# Nanobody mutations against an Actinoplanes DUF1876 domain-containing protein

Target, the DUF1876 domain-containing protein: MMHTRTWTVEINLVEDEEQRRTRATAVLHSDARTPVRGEGEARRRPADAEVPEIGDELATARALADLAYKLLDVTAADIEQFTHRPAHLTG

Starting binder, a 121-residue nanobody: EVQLVESGGGLVKPGGSLRLSCAASGFIFSLMNMAWFRQAPGKEREFVSAITFFGITTYVDSVKGRFTISRDNAKNSLYLQMNSLRAEDTAVYYCAAGKNIDYDLYGVEYWGQGTLVTVSS

The two are predicted to dock like this:
Amino acid sequence: MMHTRTWTVEINLVEDEEQRRTRATAVLHSDARTPVRGEGEARRRPADAEVPEIGDELATARALADLAYKLLDVTAADIEQFTHRPAHLTG
Amino acid sequence: EVQLVESGGGLVKPGGSLRLSCAASGFIFSLMNMAWFRQAPGKEREFVSAITFFGITTYVDSVKGRFTISRDNAKNSLYLQMNSLRAEDTAVYYCAAGKNIDYDLYGVEYWGQGTLVTVSS
């Protein structure tokens, strides 16, 4: 018998044309645990042409990467709590 | 502890080539954005090139077509292939790492010690 769980990630984007910056927040929602958050941003040079999709995509990818890092930190903390031993996650 | 160690600098004649390397440790390299910056004597440190963790590259206009940034995630290494070198490329070249590096110092979280490139007759 298969046991399944579904987690969701919500991506919120804020485009600030005046600062030539897009910021993304990725929020992982899992059951009863506190959500895990990742953040990313992308800036374009003043001389570069405005292409909003590129900024959106880059900021989002960075937010998802940051979320992955932070989820690994949560995992390390959970391992330490259950084993009473330090956990070390290397890259 | 994060470490970035550059190598490959040296003396080269105009029109020559050099390949810089940066060995990285202390973070998950495959999820980090990387860049090269340089600092000529008496000048501020300036952006040269960046590569995102998923392979998008950018270059300052003065090096486009001559320099190629690349990374090898299996070796935790960043590279800069420098061709058609000019006297104005003479500088200390720094490896940089950060989650949000784009085109200036803003997103840099870690710096290497630098490697000297001298382009001279």

The site on the target combines a helix bearing Leu58, Ala61, Arg62, Ala65, Asp66 and Tyr69 with a strand from Gly40 to Arg44 and the loop residues Arg45, Thr90 and Gly91. The binder's CDR1 and CDR2 loops lie mainly against the helix, while CDR3 reaches both helix and strand. Numbering runs sequentially along each chain and follows no antibody scheme.

All structures and outcomes here are computed predictions, untested by experiment. Each mutant changes one binder residue and is compared with the reference, the best design so far, beginning with the starting binder. A mutation is carried forward only where stated.

## CDR2 and CDR3 across the helix and strand

Q: Binder Asn100 rests against target Glu41 and hydrogen-bonds to its backbone. If we make N100F, do we lose predicted affinity?

A: Yes, predicted affinity falls. The mutant cannot be placed reliably on the target, so its contacts are unknown. A large nonpolar ring probably fits poorly where a small polar group meets the strand's backbone.

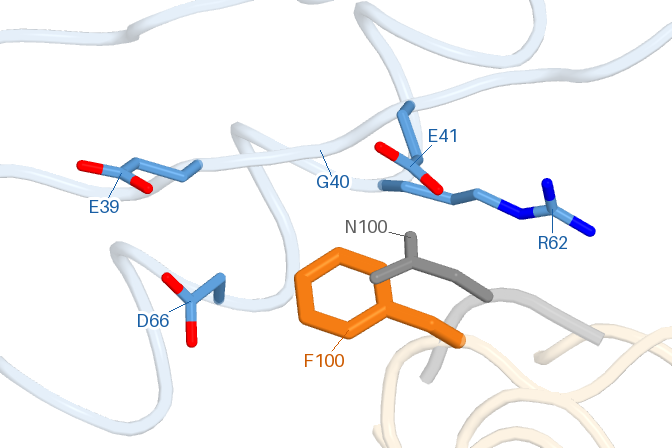
N100F, with the old side chain in gray, the new one in orange, and target Glu39, Gly40, Glu41, Arg62 and Asp66 in blue. Only one of the repeated predictions is pictured each time, with dashes for its possible hydrogen bonds; some don't hold up in repeat predictions, and the text doesn't count them.

Q: Binder Phe53 lies against target Ala61, Arg62 and Ala65. Does F53L affect modelled binding?

A: It seems to: modelled binding weakens, and the complex becomes uncertain. With the neighbouring binder residues as they stand, the smaller leucine may cover this part of the helix less well.

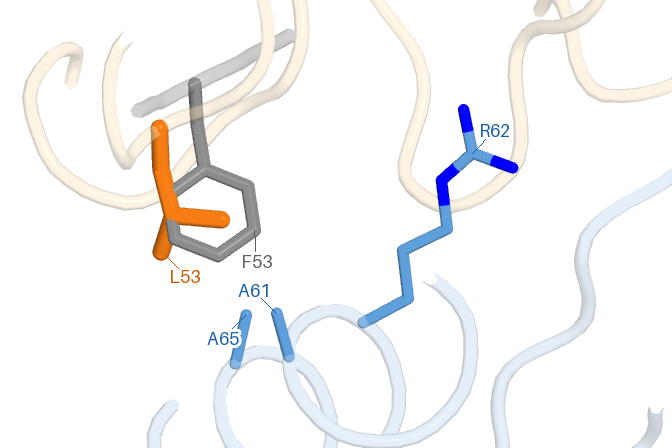
F53L beside target Ala61, Arg62 and Ala65.

Q: Binder Thr52 only grazes target Leu58 and Arg62. Do the predictions make T52F worth pursuing?

A: No, it is predicted to bind worse, with no dependable placement. Light contact need not mean spare room, and a ring here may crowd the helix or the binder's own loops.

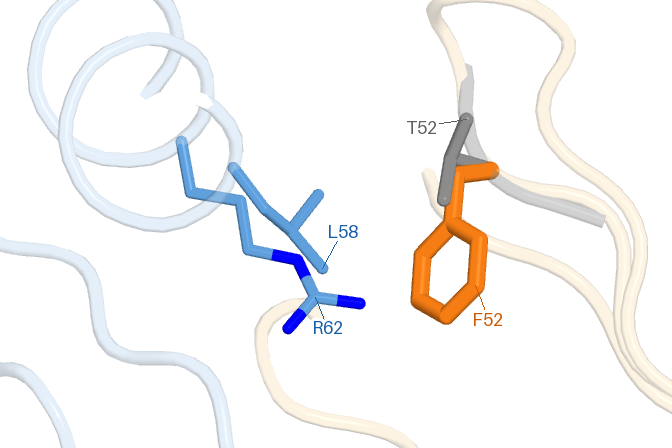
T52F laid onto the reference pose, with target Leu58 and Arg62.

Q: Binder Asp104 forms a salt bridge with target Arg43. Is the D104Q mutant expected to hold onto the target as well as before?

A: No, it is expected to hold on less well. Its geometry is unresolved, but neutral glutamine cannot form a salt bridge, which is the likely cost.

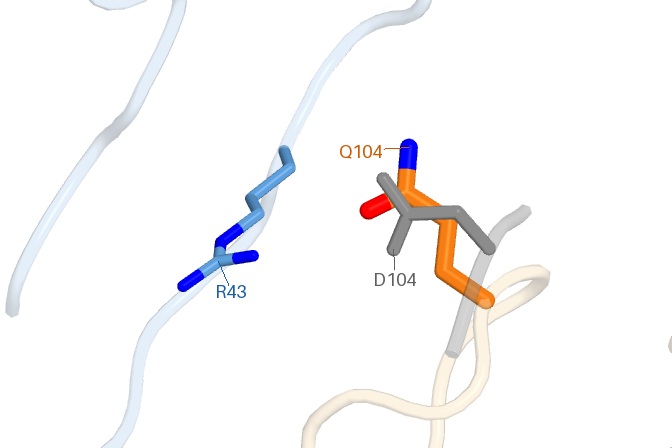
D104Q next to target Arg43.

Q: Binder Phe54 sits against target Leu58 and Ala61. Does F54Y bring stronger predicted binding than the reference has?

A: No, predicted binding weakens, and no trustworthy arrangement emerges. Tyrosine's hydroxyl adds length and polarity, either of which may be unwelcome on this nonpolar patch.

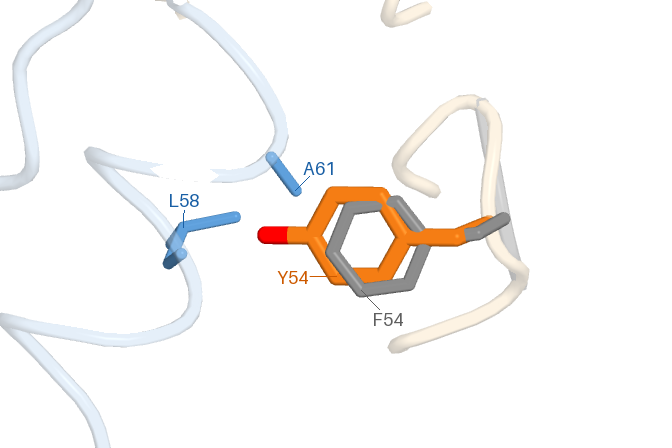
F54Y superimposed on the reference pose, with target Leu58 and Ala61.

Q: Binder Lys99 makes a salt bridge with target Asp66. Which better describes the modelled K99R mutant: a stronger binder than the reference, or a weaker one?

A: A weaker one, by prediction, with contacts too uncertain to describe. The positive charge survives, so the difficulty may be arginine's longer reach and broad, flat tip.

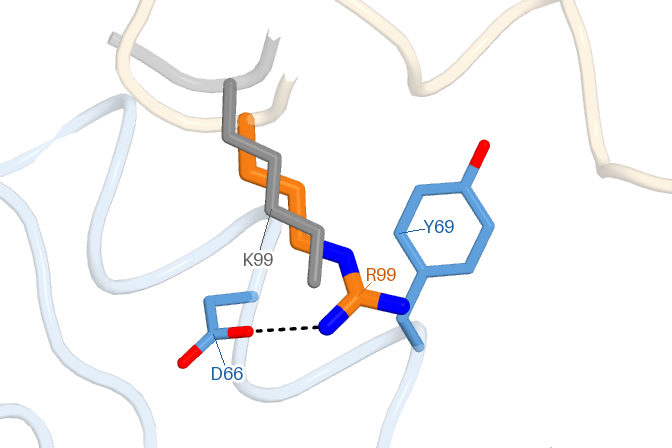
K99R near target Asp66 and Tyr69.

## Around target Arg62 and Arg43

Q: Binder Asn33, in CDR1, makes only faint contact with target Arg62. If we make N33D, do we lose predicted affinity?

A: No, we gain predicted affinity, and this mutant becomes the reference. Asp33 forms a salt bridge with target Arg62. Elsewhere, binder Asp102 gains a salt bridge with target Arg43, while binder Tyr103 loses its hydrogen bond to that residue. The benefit probably comes from adding a complementary charge with almost no change in shape.

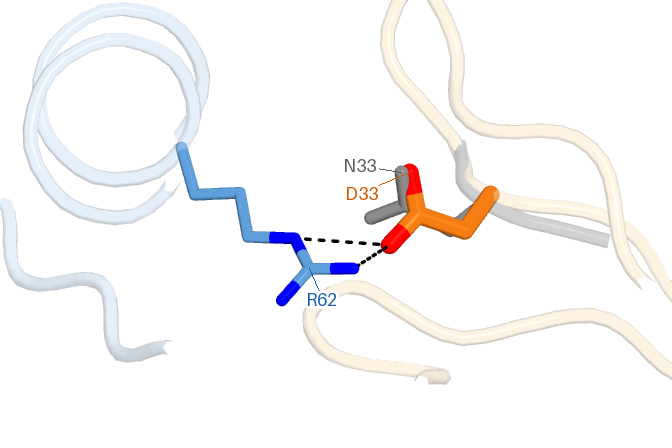
N33D alongside target Arg62.

Q: Binder Asp102 pairs with the charges of target Arg43 and Arg62, and also presses against Arg43 and hydrogen-bonds to its backbone. Does D102E affect computed binding?

A: It seems to: computed binding weakens, leaving the mutant's position in doubt. Glutamate keeps the charge, but its extra methylene may push the carboxylate out of a closely fitted network.

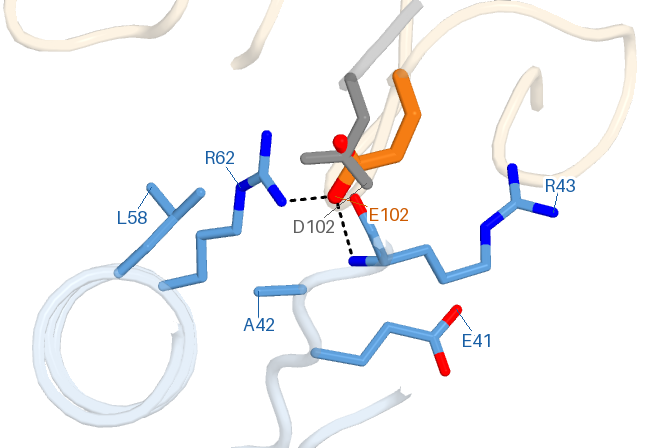
D102E among target Glu41, Ala42, Arg43, Leu58 and Arg62.

Q: Binder Tyr103 lies along target Arg43, Arg44 and Arg45. Is Y103K worth pursuing for predicted binding?

A: No, it is predicted to bind far worse and has no well-defined pose. Lysine removes a broad aromatic surface and brings positive charge to a run of arginines, and both changes plausibly hurt.

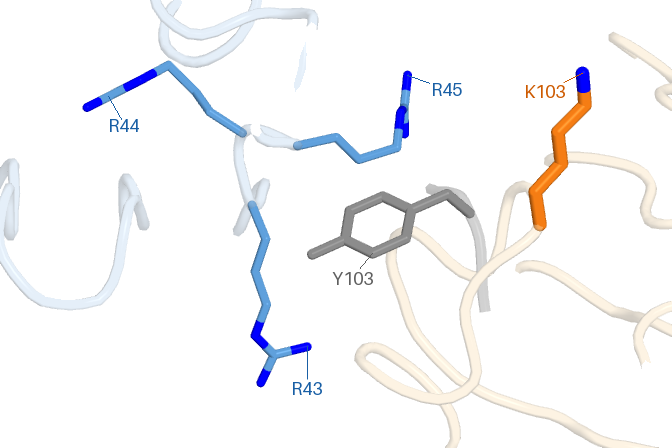
Y103K with target Arg43, Arg44 and Arg45.

Q: In this reference, binder Asn100 touches target Glu41 and Arg62 and hydrogen-bonds to the Glu41 backbone. Is the N100S mutant expected to hold on as well as before?

A: Yes, it is expected to hold on about as well, and the reference keeps Asn100. Serine preserves the same contacts, suggesting that another small, neutral, polar residue can do this job. Binder Lys99 also gains packing against target Asp66, while binder Asp102 loses its salt bridge with target Arg43.

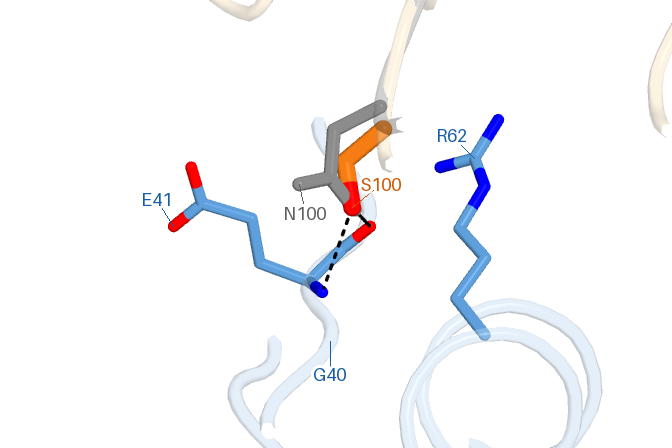
N100S beside target Gly40, Glu41 and Arg62.

Q: Binder Asp104 still pairs with target Arg43. Does D104N bring about stronger modelled binding?

A: No, modelled binding weakens greatly, and the complex is poorly defined. Asparagine is nearly the shape of aspartate but uncharged. Together with D104Q, this points to the negative charge as the feature that matters.

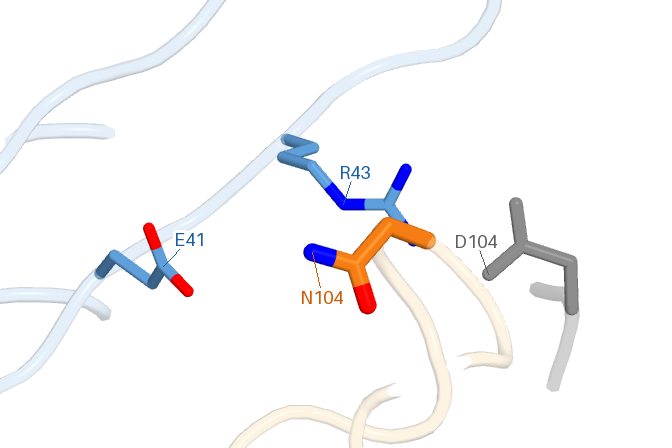
D104N laid onto the reference pose, with target Glu41 and Arg43.

Q: Binder Asn100 offers its amide to the backbone of target Glu41. Is N100D predicted to give a stronger binder than the reference, or a weaker one?

A: The prediction is a far weaker one, without a reliable structure. Charged aspartate cannot donate a side-chain hydrogen bond and may be repelled by target Glu41. The same swap helps at binder position 33, so its value appears to depend on the surroundings.

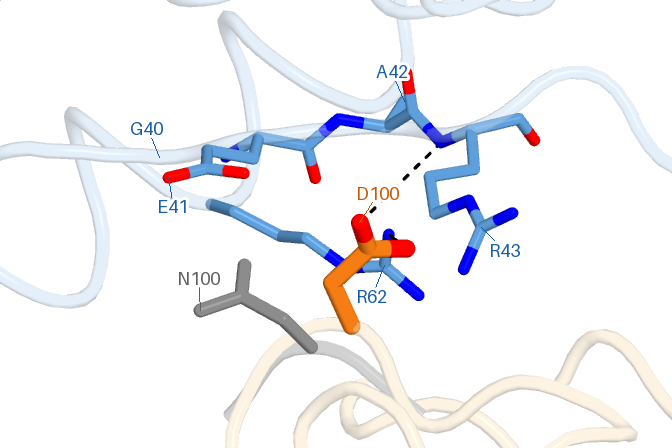
N100D among target Gly40, Glu41, Ala42, Arg43 and Arg62.

## Along the helix and its borders

Q: Binder Thr52 just brushes target Leu58 and Arg62. If we make T52R, do we lose computed affinity?

A: Yes, computed affinity falls sharply, and the new contacts cannot be assigned. As with T52F, bulk is a likely problem, here perhaps compounded by repulsion from target Arg62.

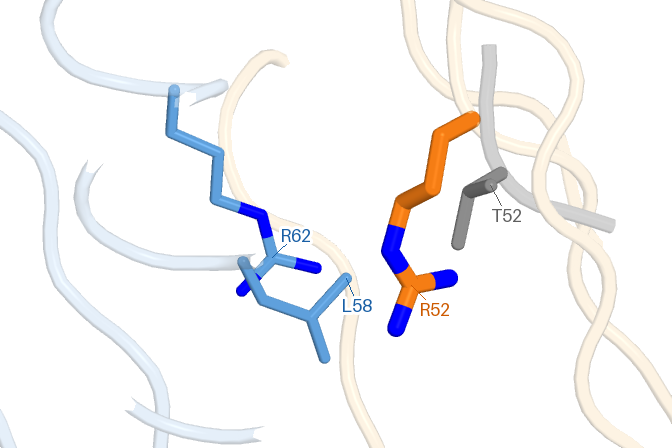
T52R near target Leu58 and Arg62.

Q: Binder Ile28 nestles against target Tyr69, Thr90 and Gly91, and its backbone hydrogen-bonds to Tyr69. Does I28V affect predicted binding?

A: It seems to: predicted binding weakens greatly. Valine is one carbon smaller and may fill this corner less well, but with no secure pose for the mutant, the contacts do not explain so large an effect.

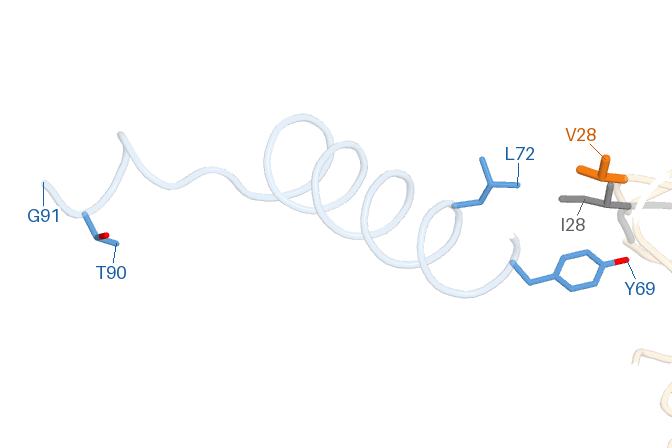
I28V with target Tyr69, Leu72, Thr90 and Gly91.

Q: Binder Ile101 hydrogen-bonds through its backbone to target Arg62. Do the predictions make I101E worth pursuing?

A: No, it is predicted to bind far worse, and its placement is uncertain. Glutamate has the same backbone, so that contact offers no explanation. An added acid beside binder Asp102 might disturb the shape of CDR3.

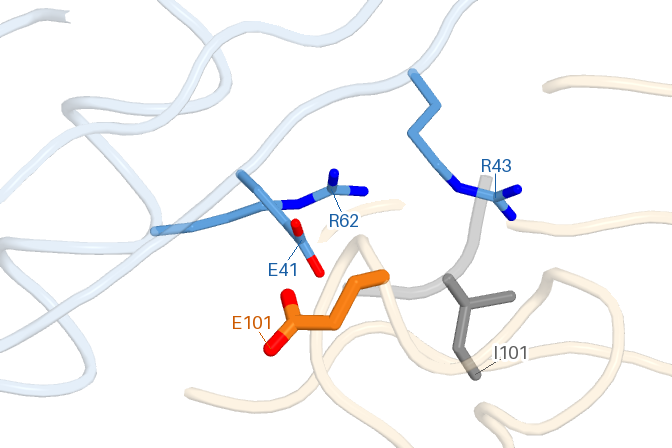
I101E superimposed on the reference pose, with target Glu41, Arg43 and Arg62.

Q: Binder Phe54 covers target Leu58 and Ala61. Is the F54L mutant expected to hold onto the target as well as before?

A: Yes, it is expected to hold on even better, and F54L joins N33D in the reference. Leu54 touches target Ala61, while binder Thr52 now packs against target Leu58. Given the result for F54Y, a compact nonpolar residue may let CDR2 settle more comfortably on the helix.

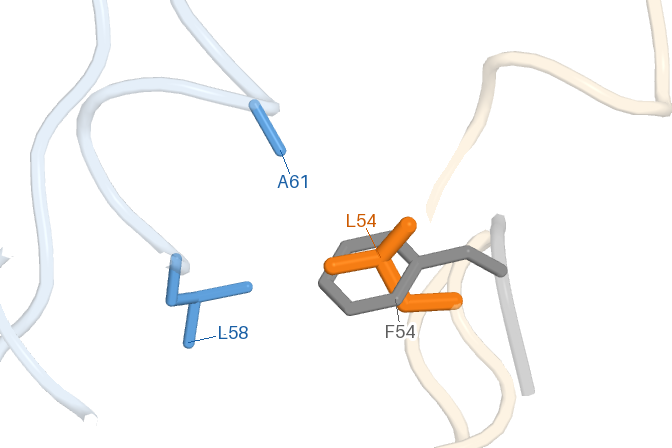
F54L beside target Leu58 and Ala61.

Q: Binder Phe53 still meets target Ala61, Arg62 and Ala65. Does F53L bring stronger computed binding than the current reference has?

A: Yes, computed binding is stronger, and the mutation is carried forward. Leu53 contacts target Ala61 and Arg62, and binder Leu54 now reaches target Leu58. The same mutation is unfavorable in the starting binder, so context matters. Adjacent leucines may fit the helix well together, but the backgrounds differ by both N33D and F54L, and neither alone can be credited with the reversal.

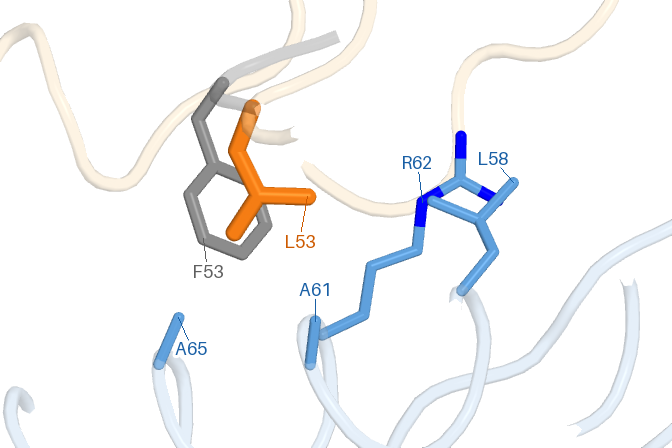
F53L with target Leu58, Ala61, Arg62 and Ala65.

Q: On the neighbouring strand, target Glu41 still receives packing and a hydrogen bond from binder Asn100. Which better describes the modelled N100L mutant: a stronger binder or a weaker one?

A: A far weaker one, as modelled. Leu100 loses those contacts and only skims target Arg62. Binder Asp102 loses its hydrogen bond to the backbone of target Arg43, binder Tyr59 its backbone hydrogen bond to target Arg45, and binder Leu53 its packing against target Arg62. A polar anchor at position 100 thus seems to help align the wider interface.

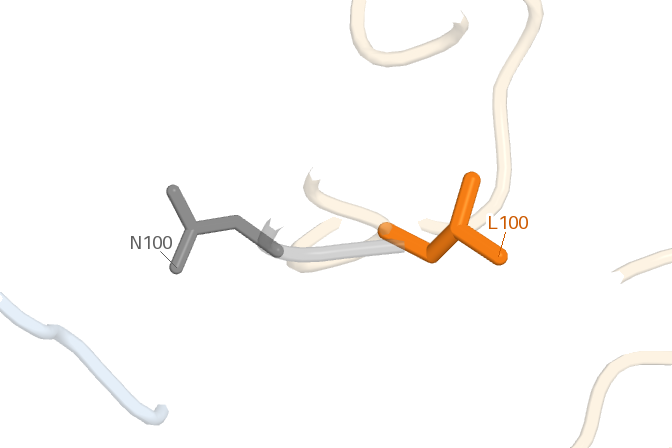
N100L, with the old binder laid onto the new pose and no target residue close enough to draw.

Q: Binder Leu53 rests against target Ala61 and Arg62. If we make L53H, do we lose predicted affinity?

A: Yes, predicted affinity drops steeply, and no convincing pose remains. Histidine's polar ring is probably a poor match for an alanine methyl group and the hydrocarbon stem of an arginine.

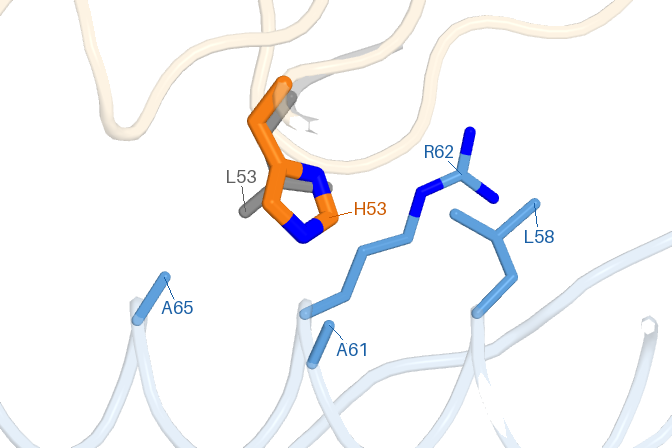
L53H laid onto the reference pose, with target Leu58, Ala61, Arg62 and Ala65.

## The whole interface

The best design carries N33D, F53L and F54L. It is predicted to bind far better than the start, with moderate confidence in its modelled interface.

Its sequence: EVQLVESGGGLVKPGGSLRLSCAASGFIFSLMDMAWFRQAPGKEREFVSAITLLGITTYVDSVKGRFTISRDNAKNSLYLQMNSLRAEDTAVYYCAAGKNIDYDLYGVEYWGQGTLVTVSS

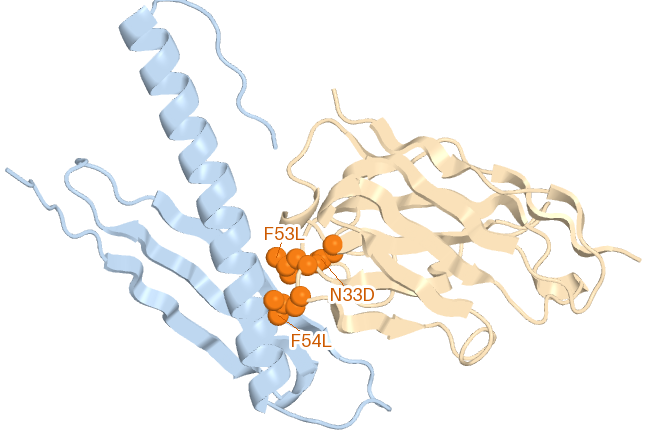
The final complex, with the target in pale blue, the binder in pale orange, and side chains that differ from the start as orange spheres.

The predictions favor aspartates at binder positions 33, 102 and 104, facing target Arg62 and Arg43, and lysine at 99 opposite target Asp66. Along the strand, they favor binder Tyr103 over the run of arginines and a small, neutral, polar residue at 100, asparagine or serine, to bond with the backbone of target Glu41.

On the helix, they favor binder Ile28 against target Tyr69, a small residue such as threonine at 52, and leucines at 53 and 54, with Leu53 helping in the presence of Asp33 and Leu54. Binder Leu31, Met32 and Tyr106 also make contacts, but their preferences are untested.

The predictions argue against bulk at binder position 52, polar rings at 53 or 54, large nonpolar residues at 100, acids at 100 or 101, lysine at 103 and loss of charge at 104. They also disfavor the conservative swaps tried at 28, 99 and 102, where this target appears to want the right side-chain length as well as the right chemistry.